Refining a minibinder against ribosomal protein uL18

The target is bacterial uL18, a protein of the large ribosomal subunit. The site is a β-sheet face and its adjoining loops, where aromatic side chains lie beside a glycine-rich stretch and several charged residues.

Target sequence: MKTSRRESTRRRHSRVRRKVLGTSERPRLAVFRSNQHIYVQLIDDTQHHTLASASTVESDLKADLDTGANCNASAHVGKLIAERSIEKGIKRVVFDRGGNLYHGRVKALADAAREAGLEF

Starting binder, a helical minibinder of 79 residues: SLYEEIALRERIIQLVLEALAVLLAGPDPEANRERAREYLLAINRGFREYNERFGREPEFSPKEEKRREKVLEIVFANQ

In silico complex, binder last:
């Protein structure tokens, strides 16, 4: 929830940031990155609910990964969240890099998600 | 400025500590994770503000990074 001070700041930034909010029909794919892992959530901002998630800490990915910290691992997460999203009937998302720069692991995740069928 | 950069980094660290406190001290694991998700969203907004103002990602000490990783691991734990 945004306060009036945040509302004022948001007005200065809203021309750049409006596309980072998701809806039920086009949820937000939010990225969280740590030194050792990458995590994503598919979020319906209108209901404040996570519709799906994926990460390099899951057992579903561990058999295929040497580490959670590289671009190959990030691509596997991107593919997995895309598959989970599409199983729920969701193909269009808003990509939210979360303040992480769009390169390296974050870019690898996004490219793999697109290749697997997500549109953003 | 360097002072503004330090202040924003410290605000992000405080959000991580608050998320950990919620996750470790609260009586209801599911409610704790839900509240911690709100903190994770605020942390992401902090990272975005940092990136926009300074053109880089914030750097944290190994101990600070371990705390953030712990929050992420708990929130994303398989249910």
């Amino acid at each position: 929830m945004k306060t009036s001070r945040r509302e004022s700041t948001r007005r200065r930034h809203s021309r750049v940031r409006r596309k980072v909010l998701g809806t039920s029909e086009r949820p937000r794919l939010a990225v969280f990155r740590s030194n050792q892992h990458i995590y994503v959530q598919l979020i319906d901002d209108t209901q404040h609910h996570t519709l799906a998630s994926a990460s390099t800490v899951e057992s579903d990915l561990k058999a295929d990964l040497d580490t959670g910290a590289n671009c190959n691992a990030s691509a596997h997460v991107g593919k997995l969240i895309a598959e989970r999203s599409i199983e729920k009937g969701i193909k269009r998302v808003v990509f939210d890099r979360g303040g992480n720069l769009y390169h390296g692991r974050v870019k690898a995740l996004a490219d793999a998600a697109r290749e697997a069928g997500l549109e953003f | 400025s360097l002072y503004e950069e330090i202040a924003l980094r410290e605000r992000i660290i405080q959000l991580v500590l608050e998320a950990l406190a919620v996750l470790l001290a609260g009586p209801d694991p599911e409610a704790n994770r839900e509240r911690a998700r709100e903190y994770l969203l605020a942390i992401n907004r902090g990272f975005r503000e940092y990136n926009e103002r300074f053109g880089r990602e914030p750097e944290f000490s190994p101990k600070e990074e371990k705390r953030r990783e712990k929050v992420l691991e708990i929130v994303f734990a398989n249910q």

Binder helix 2 runs across target Phe32 toward the loop holding Gly98, Gly99 and Leu101, while helix 3 covers target Tyr39 and meets Arg33 and Ser34. All structures and binding outcomes here are computed estimates, and none has been measured. Each design is made from the running best, initially the starting binder, and compared with it.

Design 1 is R37Q+E49D. In helix 2, Arg37 grazes target Gln41 and Thr50, and Glu49 has no lasting contact. As a result of these swaps, predicted affinity is neither gained nor lost. Gln37 hydrogen-bonds to target Thr50 and Asp49 stays unengaged. The new bond apparently adds little, and neither swap is kept.

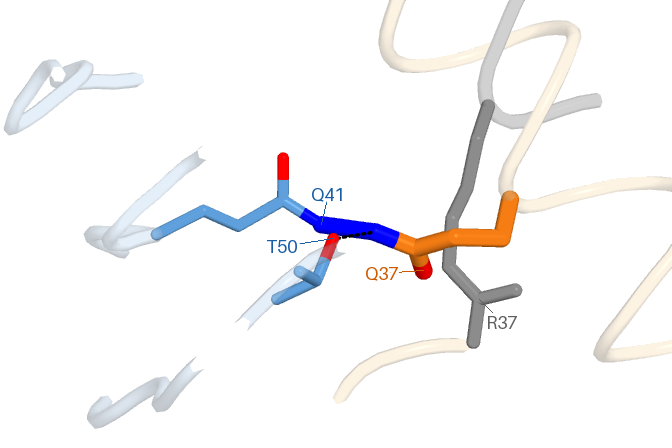
R37Q beside target Gln41 and Thr50, with the old side chain gray, the new one orange and target residues blue. In every panel, a dashed line is a polar contact in that particular model; only those that persist from model to model count as bonds in the text.

Design 2, N51V, replaces a helix 2 asparagine that rests against target Leu101. This variant should bind about as well as the running best, by prediction. Val51 only brushes target Gly99, and binder Glu57 also loses touch with target Leu101. Valine may be too short to offer useful packing, and Asn51 stays.

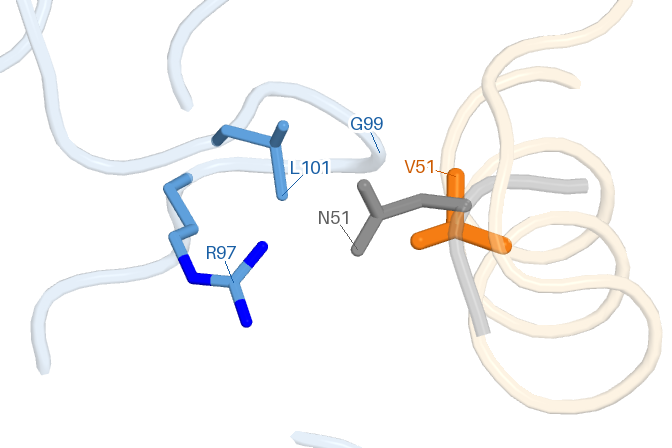
N51V near target Arg97, Gly99 and Leu101.

Design 3 is N51E+R68D+F76L. Asn51 meets target Leu101; in helix 3, Arg68 hydrogen-bonds to the target's Arg33 backbone and Phe76 covers target Phe32, Tyr39, Gln41 and Ser53. Here's the takeaway: predicted binding deteriorates sharply. The binder cannot be placed reliably, so the charge changes and the lost aromatic ring are only suspects.

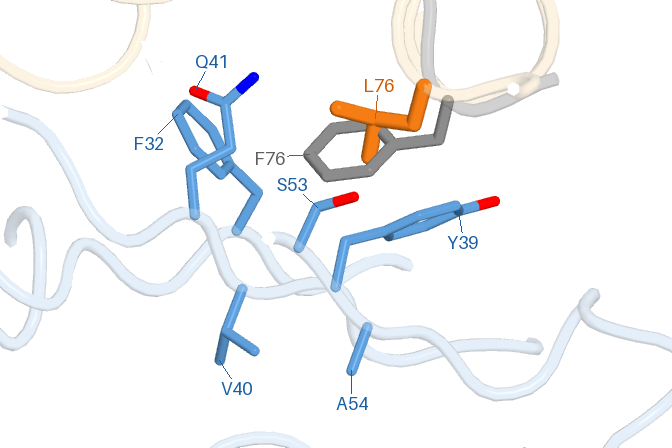
F76L laid onto the earlier pose, near target Phe32, Tyr39, Gln41 and Ser53.

Design 4, R68F+E69D, changes Arg68, bonded to the target's Arg33 backbone, and Glu69, hydrogen-bonded to target Ser34 and Tyr39. As a result, some predicted affinity is lost. No dependable structure emerges, but phenylalanine's side chain cannot make arginine's hydrogen bond, and aspartate may fall short of glutamate's partners.

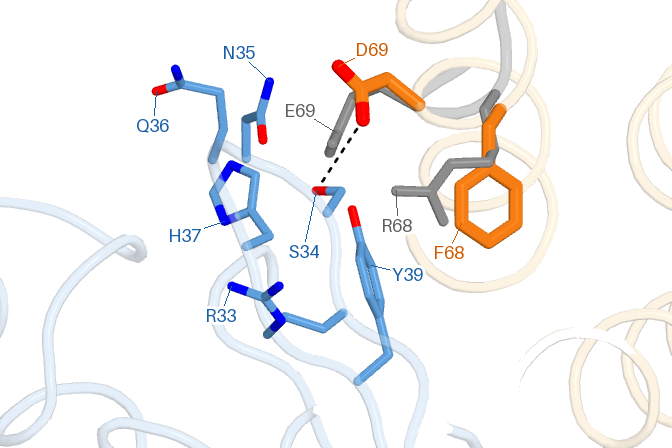
R68F+E69D beside target Arg33, Ser34 and Tyr39.

Design 5, R48L, removes a helix 2 arginine that forms a salt bridge with target Asp96 but sits near target Arg97. The variant is expected to bind about as well as the running best. Leu48 leans on target Gly99. Losing an attraction and a repulsion together may roughly cancel, and the swap is not kept.

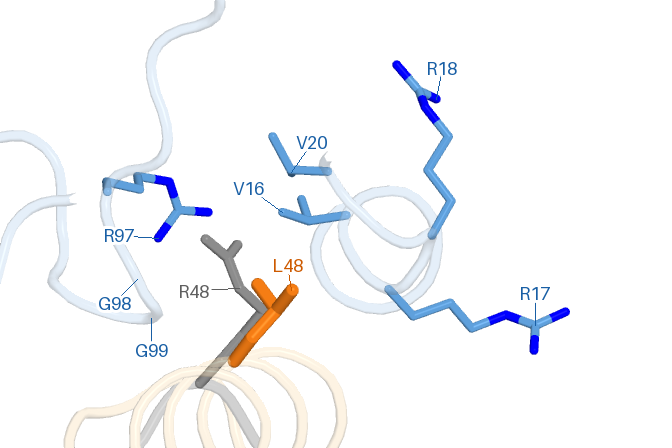
R48L near target Arg97, Gly98 and Gly99.

Design 6 is R48Y+R68L+F76I. Arg48 pairs with target Asp96, Arg68 bonds to the target's Arg33 backbone, and Phe76 lies on the aromatic sheet face. The takeaway is that modelled binding deteriorates. Its geometry is uncertain. Since Arg48 proved replaceable, the helix 3 swaps are plausible causes, though tyrosine's bulk could also matter.

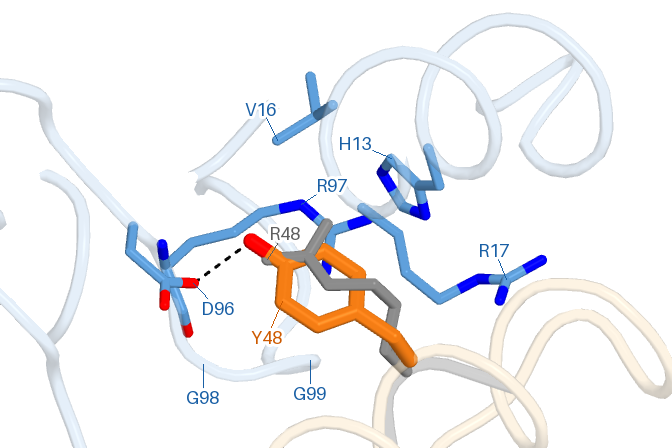
R48Y near target Asp96, Arg97 and Gly99.

Design 7, R37M+R48H, replaces one arginine skimming target Gln41 and Thr50 and another beside target Asp96 and Arg97. The variant is predicted to bind far more tightly and becomes the running best. Met37 settles against target Phe32 and Gln41, and His48 against target Gly99. Added nonpolar packing and less positive charge facing a basic protein could both help, but their shares cannot be separated.

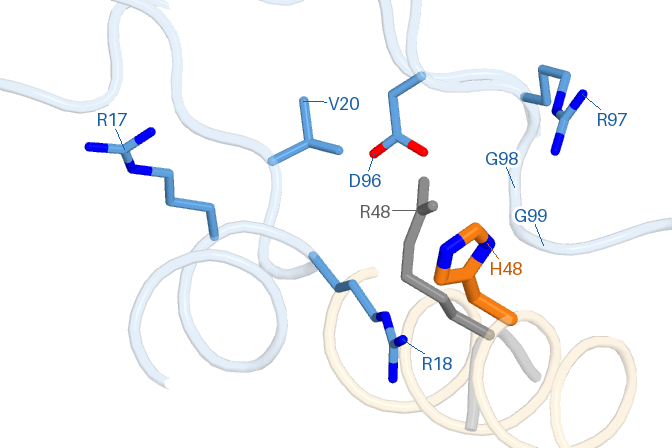
R48H near target Asp96, Arg97, Gly98 and Gly99.

Design 8 is R68Y+L72Q. Arg68 bonds to the target's Arg33 backbone, and Leu72, a turn along helix 3, sits against target Phe32 and Tyr39. Here predicted binding deteriorates greatly. Tyr68 hardly reaches target Arg33. Gln72 takes over the backbone bond and still meets target Tyr39, but binder Glu69 loses its hydrogen bonds. The new bond seems a poor trade for that network and the contact with target Phe32.

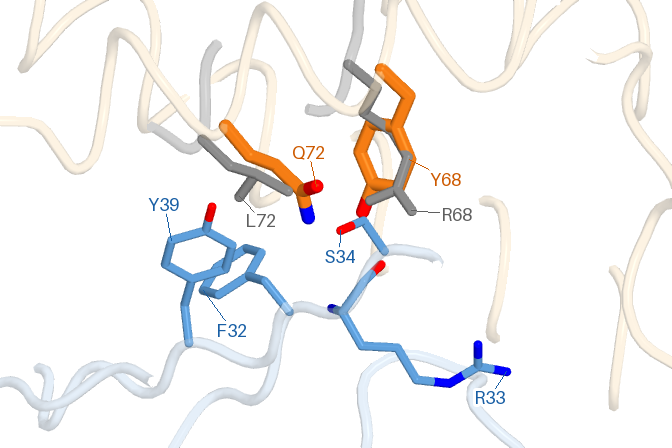
R68Y+L72Q with target Phe32, Arg33, Ser34 and Tyr39.

Design 9 is L41V+N44M+E52V, all in helix 2. Leu41 touches target Arg28, Phe32 and Ile43; Asn44 hydrogen-bonds to the target's Val31 backbone and meets its Phe32 and Gly98; Glu52 has no steady partner. As a result of these swaps, much predicted affinity is lost. Without a trustworthy placement the cause is unclear, though methionine is unlikely to reproduce asparagine's bond.

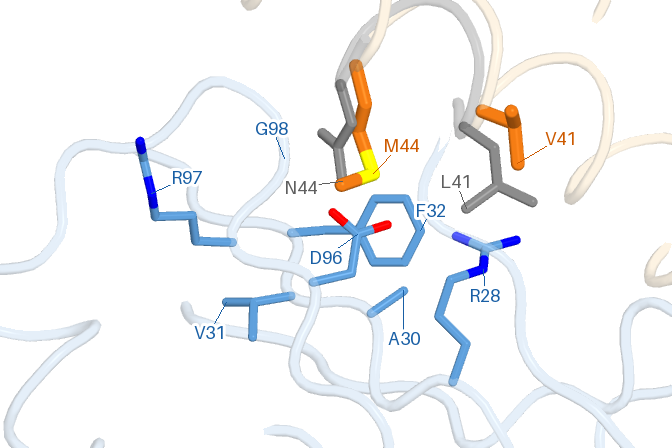
L41V+N44M near target Arg28, Val31, Phe32 and Gly98.

Design 10 is N44Y+E57D+E73R. Asn44 bonds to the target's Val31 backbone, loop residue Glu57 forms a salt bridge with target Arg33 and touches target Leu101, and Glu73 grazes target Tyr39. The variant is expected to bind far less tightly than the running best. Its contacts are unresolved; tyrosine may crowd position 44, or aspartate may weaken the salt bridge.

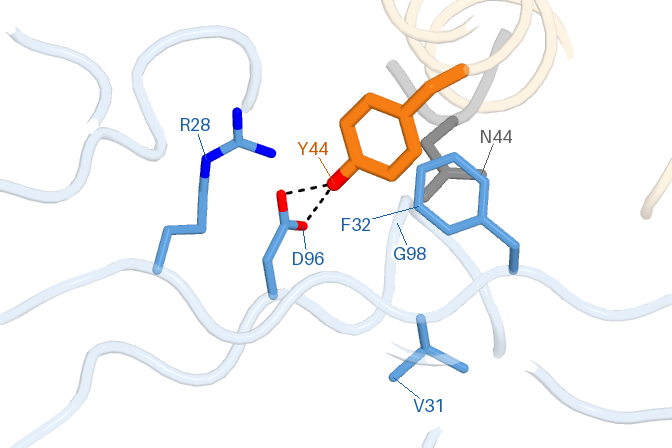
N44Y near target Val31, Phe32 and Gly98.

Design 11, L72K, changes only the leucine lying against target Phe32 and Tyr39. Here's the takeaway: computed binding deteriorates severely. No convincing arrangement is found, but the loss belongs to this swap, probably because a charged amine is costly to bury where leucine fits.

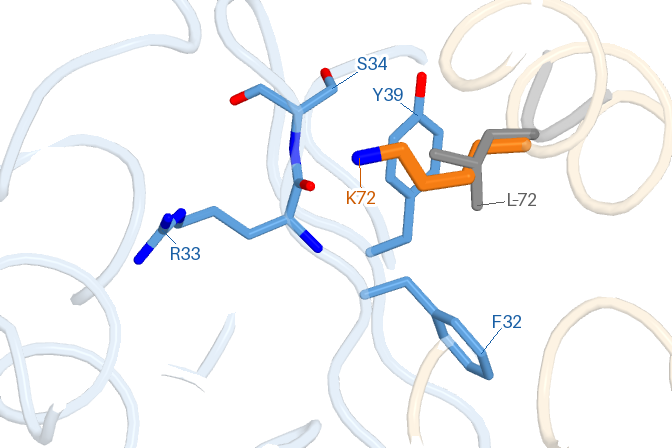
L72K laid onto the earlier pose, beside target Phe32 and Tyr39.

Design 12 is L40F+L41F+F47M. Both helix 2 leucines touch target Phe32, Leu41 also meets target Arg28 and Ile43, and Phe47 rests on target Gly99. As a result of the swaps, predicted affinity falls steeply. The complex is too uncertain to explain why, though the added rings may overfill the space above the sheet.

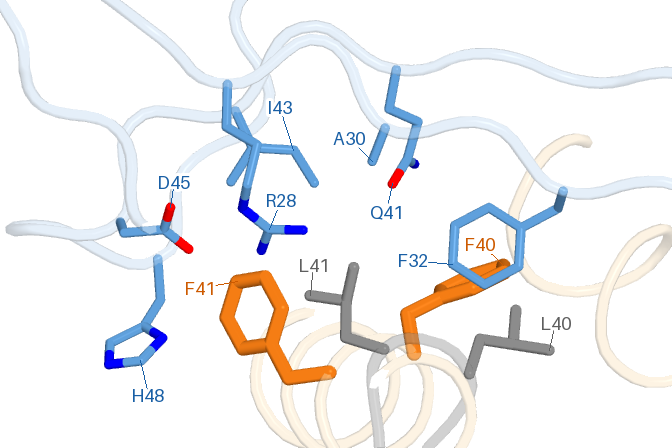
L40F+L41F near target Arg28, Phe32 and Ile43.

Design 13 is N44E+E69D+F76Y. Asn44 bonds to the target's Val31 backbone, Glu69 bonds to target Ser34 and Tyr39, and Phe76 spans the sheet from target Phe32 to Ser53. The variant is predicted to bind far less tightly. The binder shifts: Glu44 pairs with target Arg28 but nears target Asp96, Asp69 scarcely reaches the former partners, and Tyr76 slides toward target Ala54 and Ser55. Binder positions 37, 40 and 76 all leave target Phe32, which likely outweighs the new salt bridge.

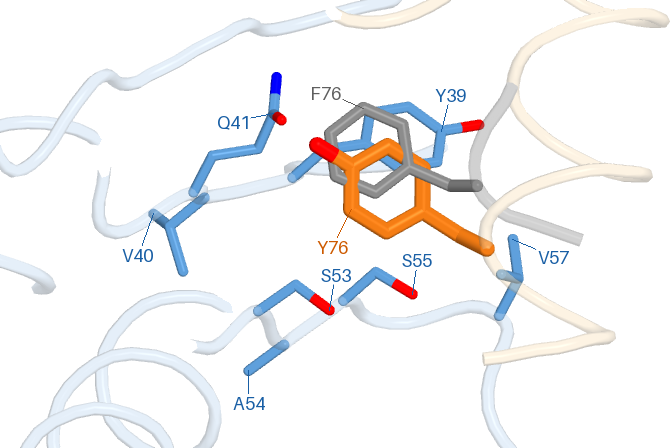
F76Y beside target Tyr39, Ser53, Ala54 and Ser55.

Design 14 is P29D+E57R+L72K. Pro29 makes no steady contact, Glu57 pairs with target Arg33, and Leu72 meets target Phe32 and Tyr39. The takeaway is that predicted binding deteriorates. The binder docks differently, with Arg57 hydrogen-bonding to target Gln47 and His49, and Lys72 to the backbone of the target's His48. The new positive charges probably suit the original site poorly.

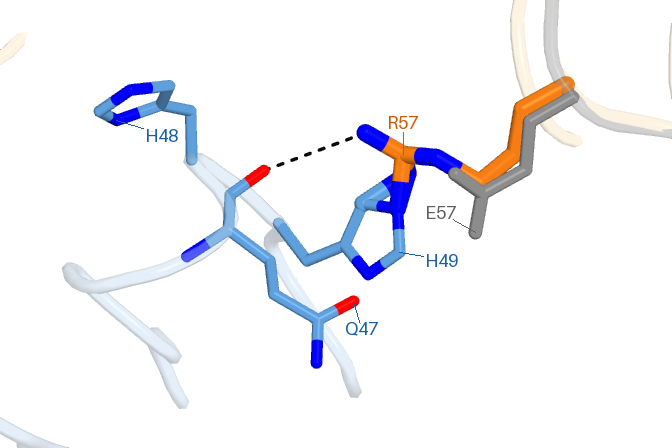
E57R near target Gln47, His48 and His49, with the old binder laid onto the new pose.

Design 15, N51L, swaps the asparagine touching target Leu101. As a result, predicted affinity is gained, and this becomes the running best. Leu51 keeps that contact, while binder His48 gains a hydrogen bond to target Asp96 and touches target Gly98. Leucine plausibly supplies a nonpolar partner with the reach that valine lacks.

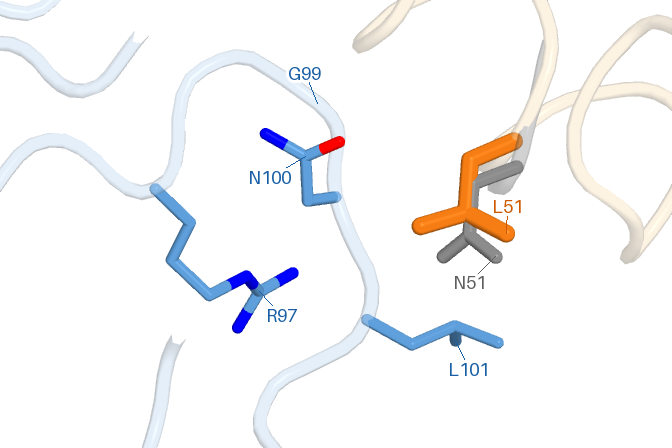
N51L beside target Gly99, Asn100 and Leu101.

Design 16 is N44E+F47M+L51R. Asn44 bonds to the target's Val31 backbone, while Phe47 and Leu51 rest on target Gly99 and Leu101 respectively. The variant is expected to bind far less tightly than the running best. Glu44 pairs with target Arg28, Met47 disengages, and Arg51 lies on target Gly98 and Gly99. As in design 13, binder Met37 and Leu40 leave target Phe32, suggesting that Glu44 pulls the helix out of position.

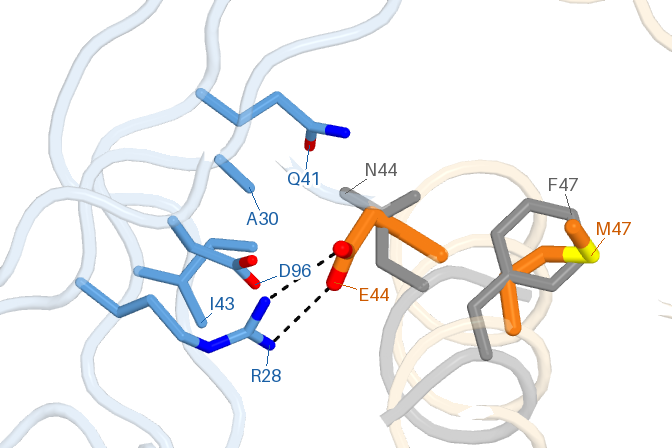
N44E+F47M near target Arg28, Ala30, Ile43 and Asp96, with the old binder laid onto the new pose.

Design 17 is A19G+M37R. Ala19, in helix 1, has no steady target contact, and Met37 lies against target Phe32 and Gln41. Here's the takeaway: modelled binding deteriorates greatly. Arg37 trades that packing for a hydrogen bond to target Thr50, and binder His48 loses a bond to the target's Gly99 backbone. This supports a role for methionine, although glycine may also destabilize helix 1.

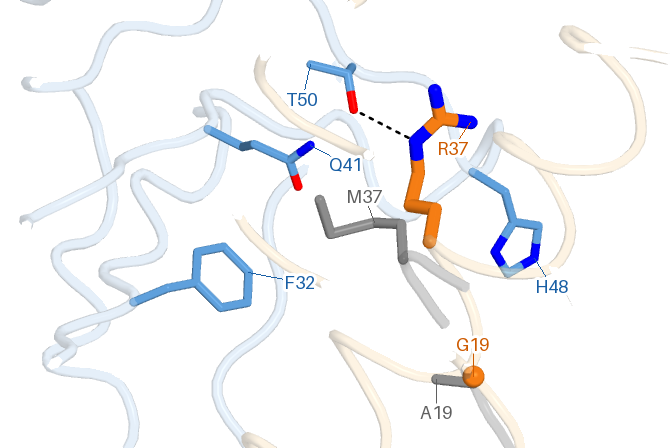
A19G+M37R with target Phe32, Gln41 and Thr50.

Design 18 is F47K+E52D+E73R. Phe47 rests on target Gly99, Glu52 is unengaged, and Glu73 brushes target His37, Tyr39 and Val57. As a result of these swaps, predicted affinity is gained, and all three enter the running best. Lys47 still meets target Gly99 and adds a hydrogen bond to target Asn100, Arg73 lies against target Val57, and Asp52 stays free. Long side chains with polar tips may suit these edges, but no swap is isolated.

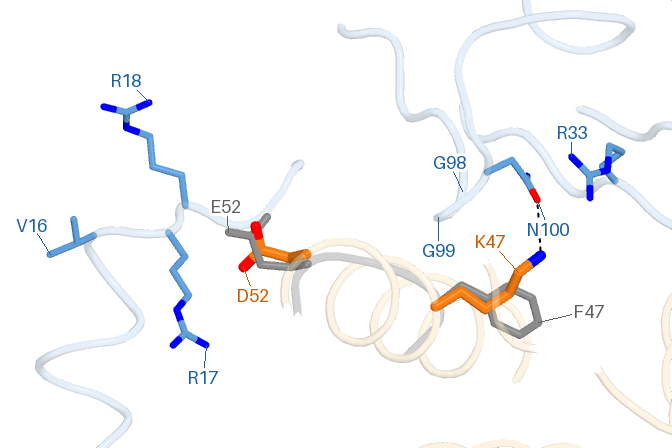
F47K+E52D with target Gly98, Gly99 and Asn100.

Design 19 is E57L+R73Q. Glu57 pairs with target Arg33, touches target Asn100 and Leu101, and bonds to the latter's backbone; Arg73 meets target Val57. The variant is predicted to bind far less tightly. Leu57 touches only target Gly99, Gln73 skims target His37 and Tyr39, and binder Lys47 loses its bond to target Asn100. Dismantling the polar network around position 57 is a likely cause, though R73Q may contribute.

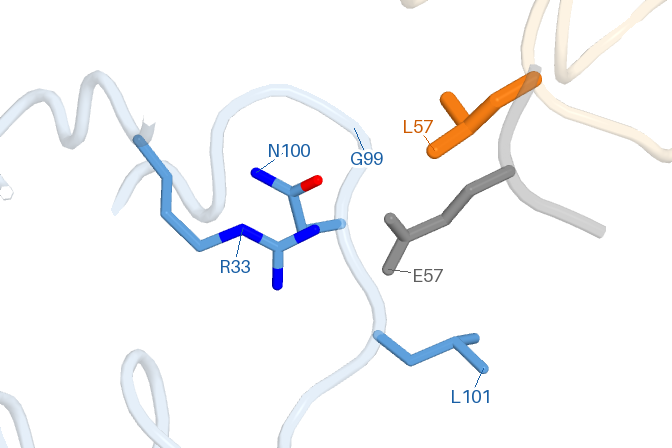
E57L near target Arg33, Gly99, Asn100 and Leu101.

The overall best is design 18, which carries R37M+F47K+R48H+N51L+E52D+E73R. Its interface is confidently modelled, and it is predicted to bind far more tightly than the starting binder.

Final sequence: SLYEEIALRERIIQLVLEALAVLLAGPDPEANRERAMEYLLAINRGKHEYLDRFGREPEFSPKEEKRREKVLRIVFANQ

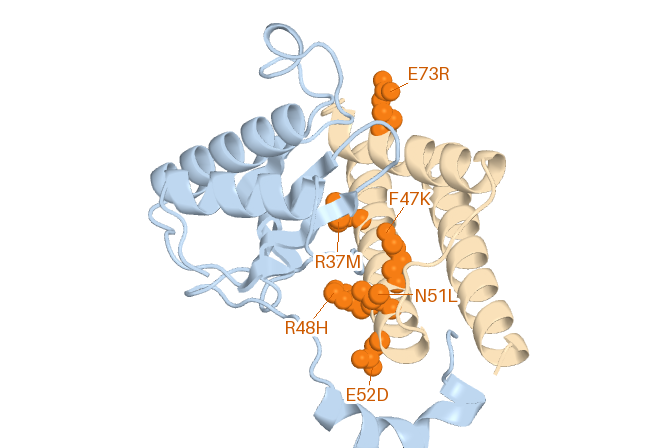
The whole final complex, with the target pale blue, the binder pale orange and side chains that differ from the start as orange spheres.

The predictions favor a nonpolar cover over target Phe32 and Tyr39, supplied by binder Met37, Leu40, Leu41, Leu72 and Phe76. Around it they favor polar side chains of matching reach: Asn44 and Arg68 for the target backbone at Val31 and Arg33, Glu57 for the charge of target Arg33, and Glu69 for target Ser34 and Tyr39. Along the target's glycine-rich loop, the preferred binder offers His48 to Asp96 and the glycines, Lys47 to Asn100 and Leu51 to Leu101, while its Arg73 reaches target Val57 at another edge.

The clearest thing to avoid is lysine at binder position 72. Designs that replace Asn44, Glu57, Arg68 or Phe76, shorten Glu69, or enlarge Leu40 and Leu41 also fare worse in prediction, though that evidence comes from combined swaps. A new salt bridge or hydrogen bond does not appear to repay lost packing on target Phe32.